# Redesigning a minibinder against a DUF7079 protein

The target is a DUF7079 domain-containing protein from Gammaproteobacteria.

Target sequence: MNAQQLVDERGDLWLALAPLWLDREPSERDYVRMVEVVERYDMTLNELEWMFRLEMAPVMSRHQLSIASEWRQFNDRKLMQQLVNHNMRLKGWRRKSWALFSGLTTMMVRHRWNALMNRVTVARGEQV

Starting binder sequence: MTDDQIFVAKLLVAASKYPQRKVEAGDPSKVGEIISQARIIARSAATLAAGIEESERERNERN

Here is the predicted structure of the unmutated complex.
Amino acid sequence: MNAQQLVDERGDLWLALAPLWLDREPSERDYVRMVEVVERYDMTLNELEWMFRLEMAPVMSRHQLSIASEWRQFNDRKLMQQLVNHNMRLKGWRRKSWALFSGLTTMMVRHRWNALMNRVTVARGEQV
Amino acid sequence: MTDDQIFVAKLLVAASKYPQRKVEAGDPSKVGEIISQARIIARSAATLAAGIEESERERNERN
């Protein structure tokens, strides 16, 4: 899969979910917008979980370590390049390695992801 | 050490504050979370150490 195919297949999803890693808690309106974008994709909750763990968290958790984590002027083009570069290399041993670290890379935003997935479940009528 | 390994090391330090804050709060309903987070941190540290040892072995073989 080439860089343009990744952008076409994932780009809008990645950019919509990137605010999960900002230094503020998402508002209810933020979650509503995220659910609307997520539901454009034919992805199971498990597929969404592994996208979160492998496609996004290794890139996005780097931004959490910056003392400038309060920035709001993140360049979408630069973020997209980082995501594409990471996902082009997410194969074989590298993919397995990031799977092993996925508990760590997601730990600081796990509660936000759970809140989003609860709302996705409700939107699909799959309450448990 | 690779750039990814350096990043993981920094992330381990940052992540350690999560179970620490729950322990300091003293809320017994958070014990399961503390254990889970501590186990994630411990396994990640072990994985990092193994990866660094392998990287150093490969570097020494080139030299």

Nothing here is measured in a lab: structures and outcomes alike are computed predictions.

## 1. F7L and L48Q

Binder F7, in helix 1, lies against target S61, R62, L65 and W98, while binder L48, in helix 2, touches target F101. Introducing F7L and L48Q is predicted to lower binding sharply, so the starting design stays. The variant cannot be placed reliably on the target. Losing an aromatic ring or putting a polar amide beside target F101 could each be responsible.

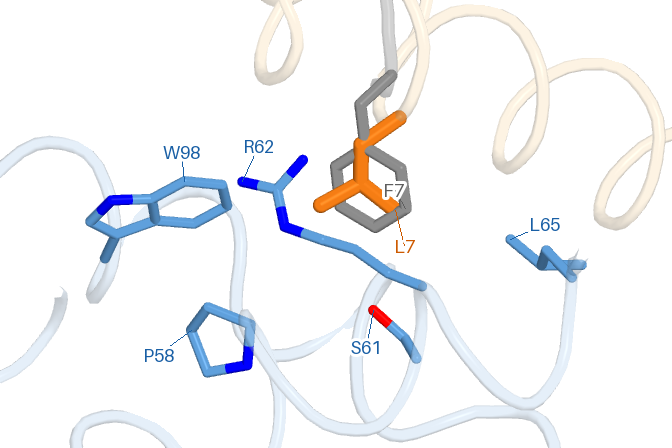
F7L near target S61, R62, L65 and W98, with the old side chain gray, the new one orange and target residues blue. Here and below, any dashes link polar atoms that lie close in one sampled model; the discussion ignores those that don't recur across predictions.

## 2. Q37N and S55T

In binder helix 2, Q37 touches target M107 and S55 makes no lasting contact. The Q37N and S55T variant is predicted to bind more tightly than the start, and both changes carry forward. The shorter N37 still reaches target M107, and T55 stays off the interface, so the contacts do not explain the gain.

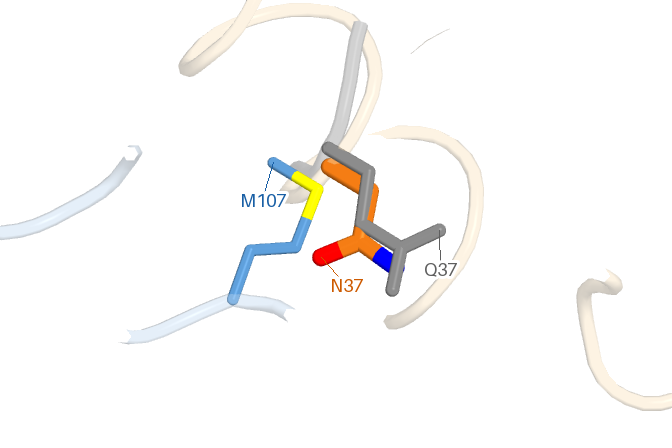
Q37N beside target M107.

## 3. T47A and N60R

Binder T47 rests on target L100 and F101, while N60, further along helix 2, is outside the interface. As modelled, the T47A and N60R variant looks neither better nor worse than the best design so far, and is set aside. Alanine keeps both contacts, suggesting that the threonine hydroxyl is dispensable.

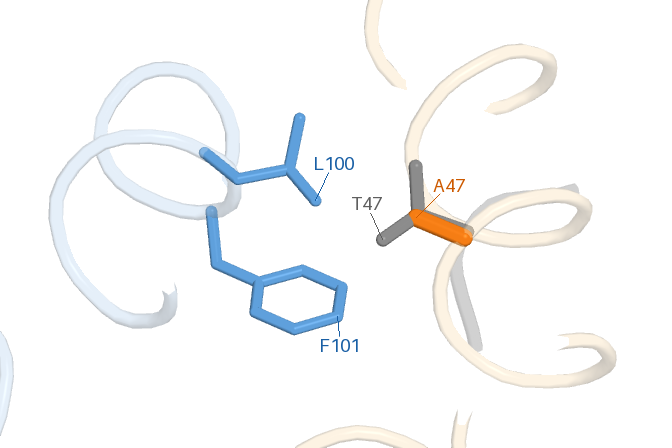
T47A beside target L100 and F101.

## 4. D4Y and I41Y

Binder D4 forms salt bridges with target R62 and R94 and touches W98; binder I41 meets target M107. With D4Y and I41Y, predicted binding goes down steeply, and neither is kept. No dependable bound arrangement emerges. Tyrosine lacks the charge that pairs with the arginines and may be too bulky at position 41, but the effects cannot be separated.

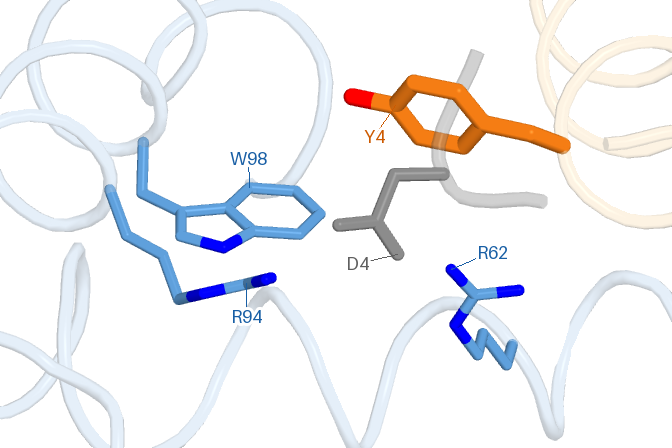
D4Y with target R62, R94 and W98.

## 5. F7H and T47A

F7H replaces the ring lying against target S61, R62, L65 and W98, and T47A trims the side chain on target L100 and F101. Predicted binding is preserved, and the best design so far stands. H7 hydrogen-bonds to target S61 and still touches R62, but gives up L65 and W98; binder A47 keeps its contacts. The new bond may offset the lost nonpolar packing.

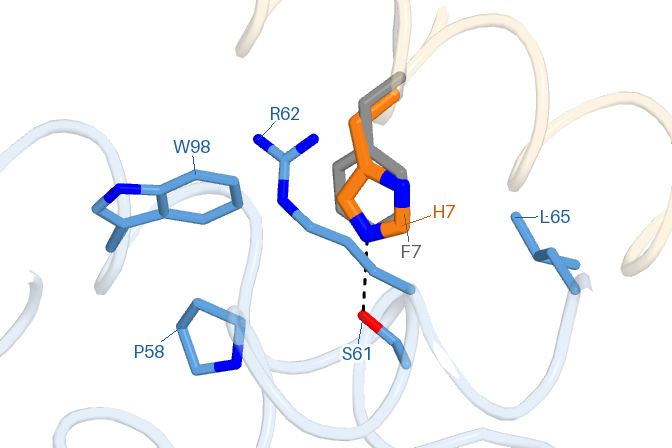
F7H with target S61, R62, L65 and W98.

## 6. F7H and N60R

F7H alters the contact with target S61, R62, L65 and W98, while N60R replaces a residue with no regular partner. This binder is expected to bind about as avidly as the best design so far, and is not adopted. H7 bonds to target S61, and binder R60 finds no partner, so its charge probably matters little.

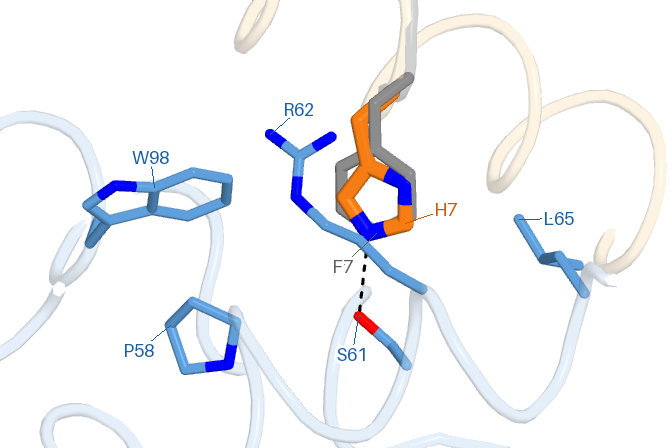
F7H among target P58, S61, R62, L65 and W98.

## 7. F7H and K10R

Binder K10 only grazes target L65, one of the residues beneath binder F7. Introducing F7H and K10R is predicted to leave binding intact, and neither carries forward. H7 makes its bond to target S61, and R10 only skims target L65. Exchanging one long, positive side chain for another seems to change little at this edge.

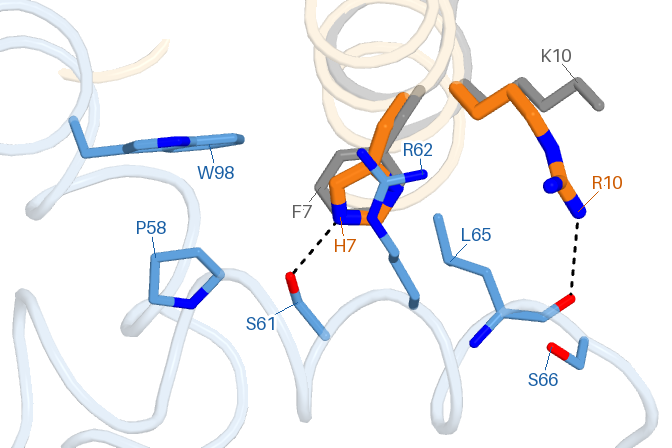
F7H and K10R with target S61, R62, L65, S66 and W98.

## 8. K10P and L48I

K10P replaces the lysine that brushes target L65, and L48I reshapes the side chain on target F101. By the prediction, this variant may well bind far less tightly than the best design so far, and it is dropped.

P10 touches target L65 and I48 retains target F101, but contacts shift elsewhere. Binder D4 loses target R62 and W98, and binder S44 loses target F101. Meanwhile binder T2 reaches target R94, and binder Q5 reaches target S97 and W98. Proline cannot donate a helical backbone hydrogen bond, so it may distort helix 1, though L48I could contribute too.

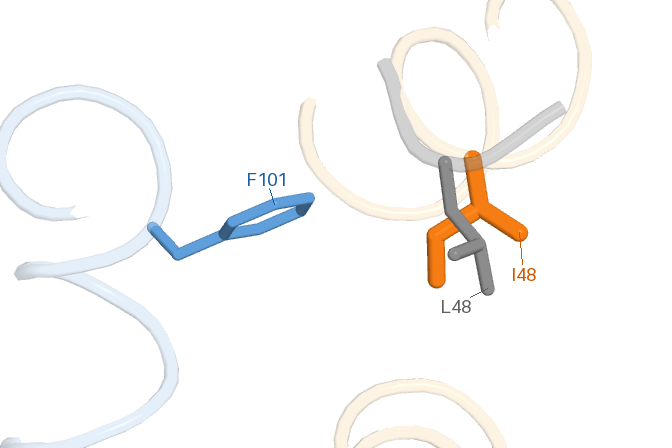
L48I beside target F101.

## 9. L12M and A15R

In helix 1, binder L12 sits on target L104, and binder A15 lightly brushes target L104, M107 and M108. As modelled, the L12M and A15R variant looks like a much worse binder and is discarded. M12 hardly reaches target L104, while R15 presses on all three residues and hydrogen-bonds to target Q64. Added contacts need not help: a large, charged group on a nonpolar patch may be costly, as may looser packing at position 12.

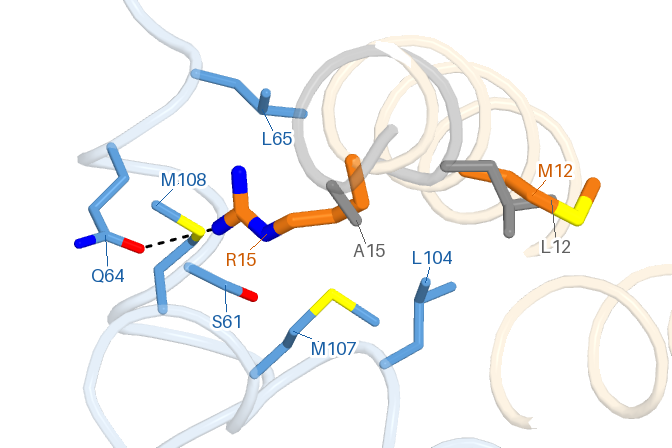
A15R and L12M with target Q64, L104, M107 and M108.

## 10. F7H and E61R

F7H changes the ring beside target S61, R62, L65 and W98, and E61R reverses a charge near the binder's end, outside the interface. Predicted binding stays put, as does the best design so far. H7 bonds to target S61, while binder R61 makes no lasting contact, which probably explains why the reversal is tolerated.

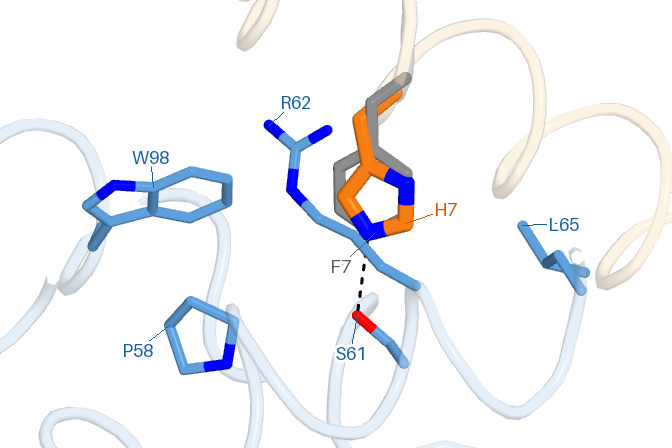
F7H beside target S61, R62, L65 and W98.

## 11. F7H and S36N

Binder S36, in helix 2, has no regular target partner, whereas F7 meets target S61, R62, L65 and W98. Under F7H and S36N, computed binding is preserved, and neither is retained. H7 forms its bond to target S61, and N36 stays unengaged, apparently giving its amide nothing to add.

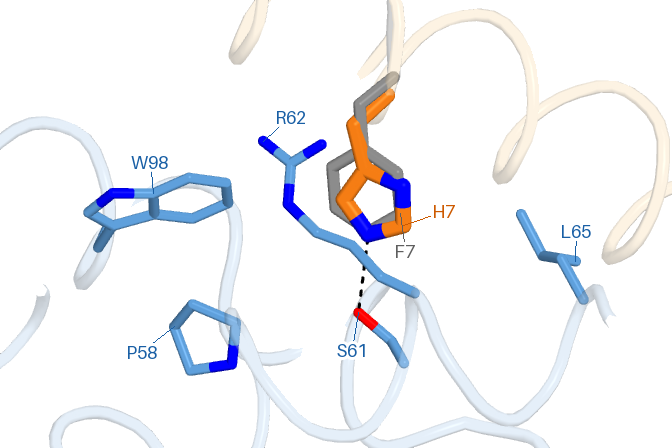
F7H and the surrounding target residues S61, R62, L65 and W98.

## 12. F7H and V31I

V31I enlarges a helix 2 residue outside the interface, and F7H replaces the ring on target S61, R62, L65 and W98. This binder is expected to match the best design so far, which stays. H7 bonds to target S61, but I31 makes no persistent contact, so its extra carbon probably buries no target surface.

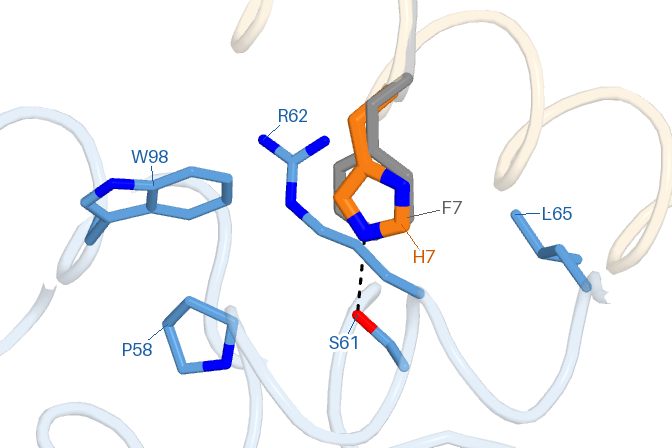
F7H near target P58, S61, R62, L65 and W98.

## 13. Y18L and T47I

Binder Y18 touches target M108 and hydrogen-bonds to target H111; binder T47 lies on target L100 and F101. Introducing Y18L and T47I is predicted to leave binding intact, and the pair is set aside. L18 loses the hydrogen bond but rests against target M107 and M108, while I47 keeps threonine's partners. Nonpolar contact with the methionines may be enough at position 18.

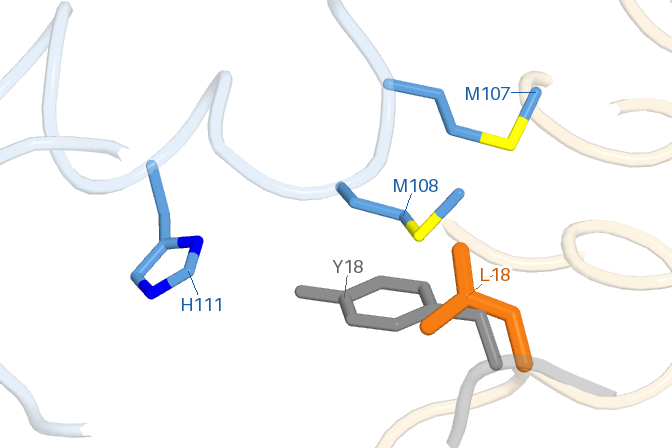
Y18L with target M107, M108 and H111.

## 14. D4Y and L12F

D4Y removes the aspartate that pairs with target R62 and R94 and touches W98, while L12F enlarges the residue on target L104. This variant is predicted to bind far less tightly than the best design so far and is rejected.

Y4 trades the salt bridges for a hydrogen bond to target S97 and packing against target S97, W98 and F101. F12 only grazes target L104, and binder I40 loses it, although binder A15 and Y18 gain target L104 and M107, respectively. Lost charge pairing and disturbed packing around target L104 are both plausible causes.

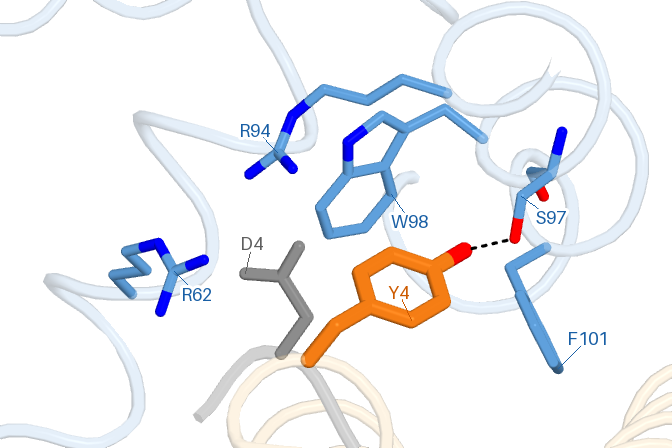
D4Y with target R62, R94, S97, W98 and F101.

## 15. S44N and T47G

In helix 2, binder S44 nestles against target F101 and L104, and binder T47 against target L100 and F101. The S44N and T47G variant looks like a much worse binder in the prediction and is not kept. N44 retains its partners, but G47 scarcely reaches target F101. Glycine removes packing surface and may loosen the helix, while asparagine's larger polar group may suit this nonpolar spot poorly.

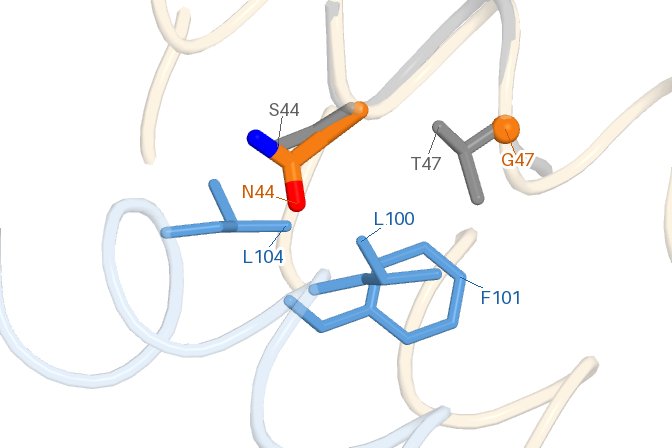
S44N and T47G with target L100, F101 and L104.

## 16. D3M and I40V

Binder D3 only brushes target R62, while binder I40 covers target G103, L104 and M107. With D3M and I40V, predicted binding holds level, and neither carries forward. M3 makes no lasting contact, V40 keeps isoleucine's partners, and binder Y18 gains target M107. The charge at position 3 seems dispensable, and a smaller branched side chain appears sufficient at 40.

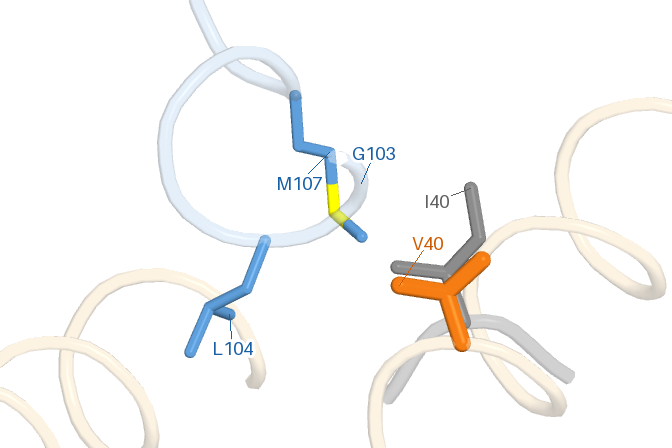
I40V with target G103, L104 and M107.

## 17. F7L and E61R

F7L removes the ring touching target S61, R62, L65 and W98, and E61R changes a binder residue outside the interface. Computed binding is preserved, and the best design so far stands.

L7 touches target R62 and W98. Binder K10 gains target L65, and binder A15 and Y18 gain target M107, perhaps offsetting the loss of binder D4's salt bridge to target R62. Since leucine is tolerated here, the drop in variant 1 more likely reflects L48Q or that particular pairing.

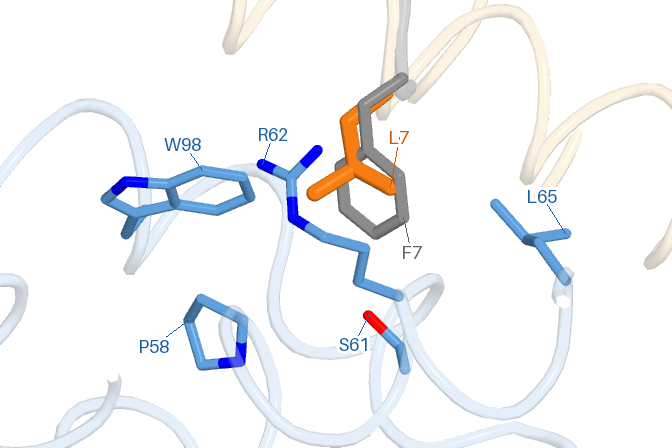
F7L with target S61, R62, L65 and W98.

## 18. F7W and R21M

F7W enlarges the ring on target S61, R62, L65 and W98, and R21M replaces a helix 1 residue with no regular target contact. This binder is expected to bind less avidly than the best design so far and is dropped. W7 retains only target R62. Binder D4 loses its salt bridge to that arginine and binder S44 loses target F101, although Y18 gains target M107. Tryptophan may be too bulky to fit, but R21M cannot be excluded.

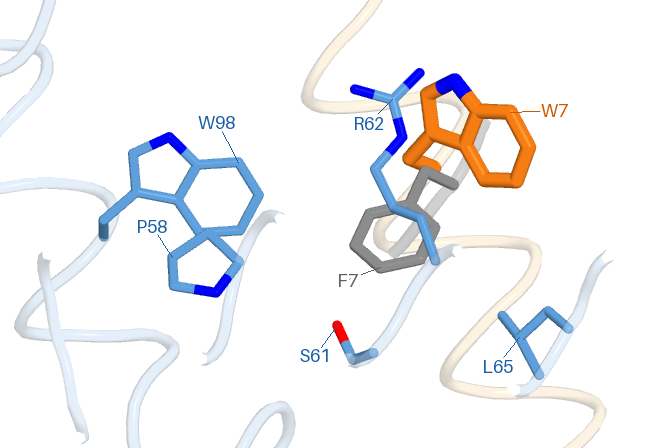
F7W with target S61, R62, L65 and W98.

## 19. F7H and P19L

Binder F7 meets target S61, R62, L65 and W98, while P19, in binder helix 1, is outside the interface. Introducing F7H and P19L is predicted to raise binding, and both are kept. H7 bonds to target S61 and touches R62, binder L19 makes no lasting contact, and Y18 gains target M107.

Because F7H is neutral in its other pairings, P19L probably contributes, alone or together with histidine. Removing proline may let the helix settle better. The new Y18 contact is not a sufficient explanation, since it also appears in variants that fare worse.

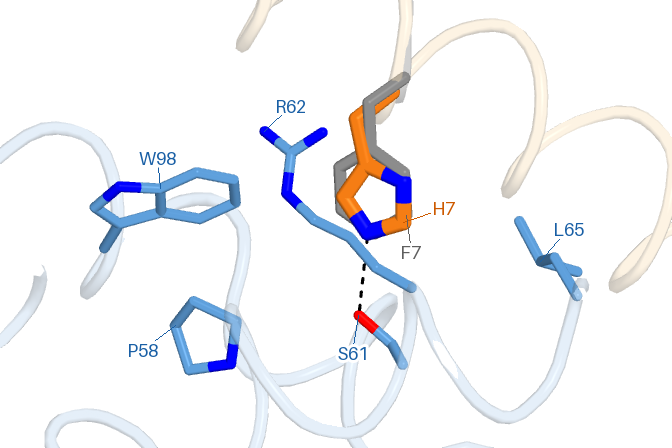
F7H alongside target S61, R62, L65 and W98.

## What the target wants from a binder

The best design overall carries F7H, P19L, Q37N and S55T. It has a confidently modelled interface and is predicted to bind far better than the start.

Final binder sequence: MTDDQIHVAKLLVAASKYLQRKVEAGDPSKVGEIISNARIIARSAATLAAGIEETERERNERN

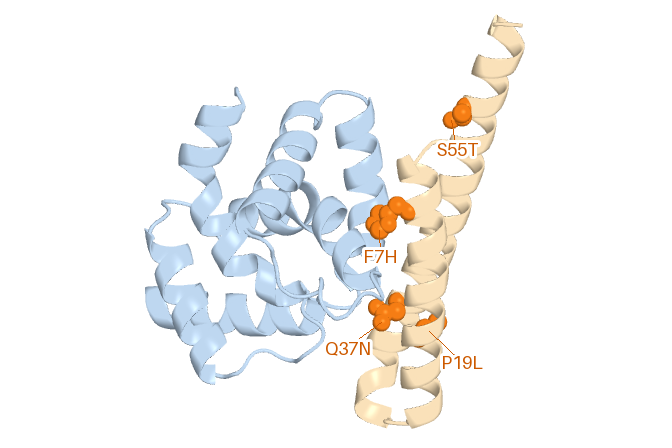
The final complex, with the target pale blue, the binder pale orange and side chains that differ from the start as orange spheres.

The predictions favor two helices covering a largely nonpolar surface. In binder helix 1, V8 meets target W98 and F101, L11 and L12 meet target L104, and A14 and Y18 meet target M108. In helix 2, N37, I40 and I41 gather around target M107, while S44, T47 and L48 surround target F101. Leucine is tolerated at binder position 18, valine at 40, and alanine or isoleucine at 47. Keeping leucine at 12 and 48 and small residues at 15 and 44 looks safest.

At the polar edge, the predictions favor aspartate at binder position 4, facing target R62 and R94. Position 7 accepts phenylalanine, leucine or histidine, with histidine adding a hydrogen bond to target S61. Residues outside the interface deserve attention too, since both improved variants include one.

The predictions disfavor variants with proline at binder position 10, glycine at 47, bulky replacements at 4, 7, 12, 15 or 41, or amides at 44 or 48. Each of these comes paired with another change, so the individual warnings remain inferences.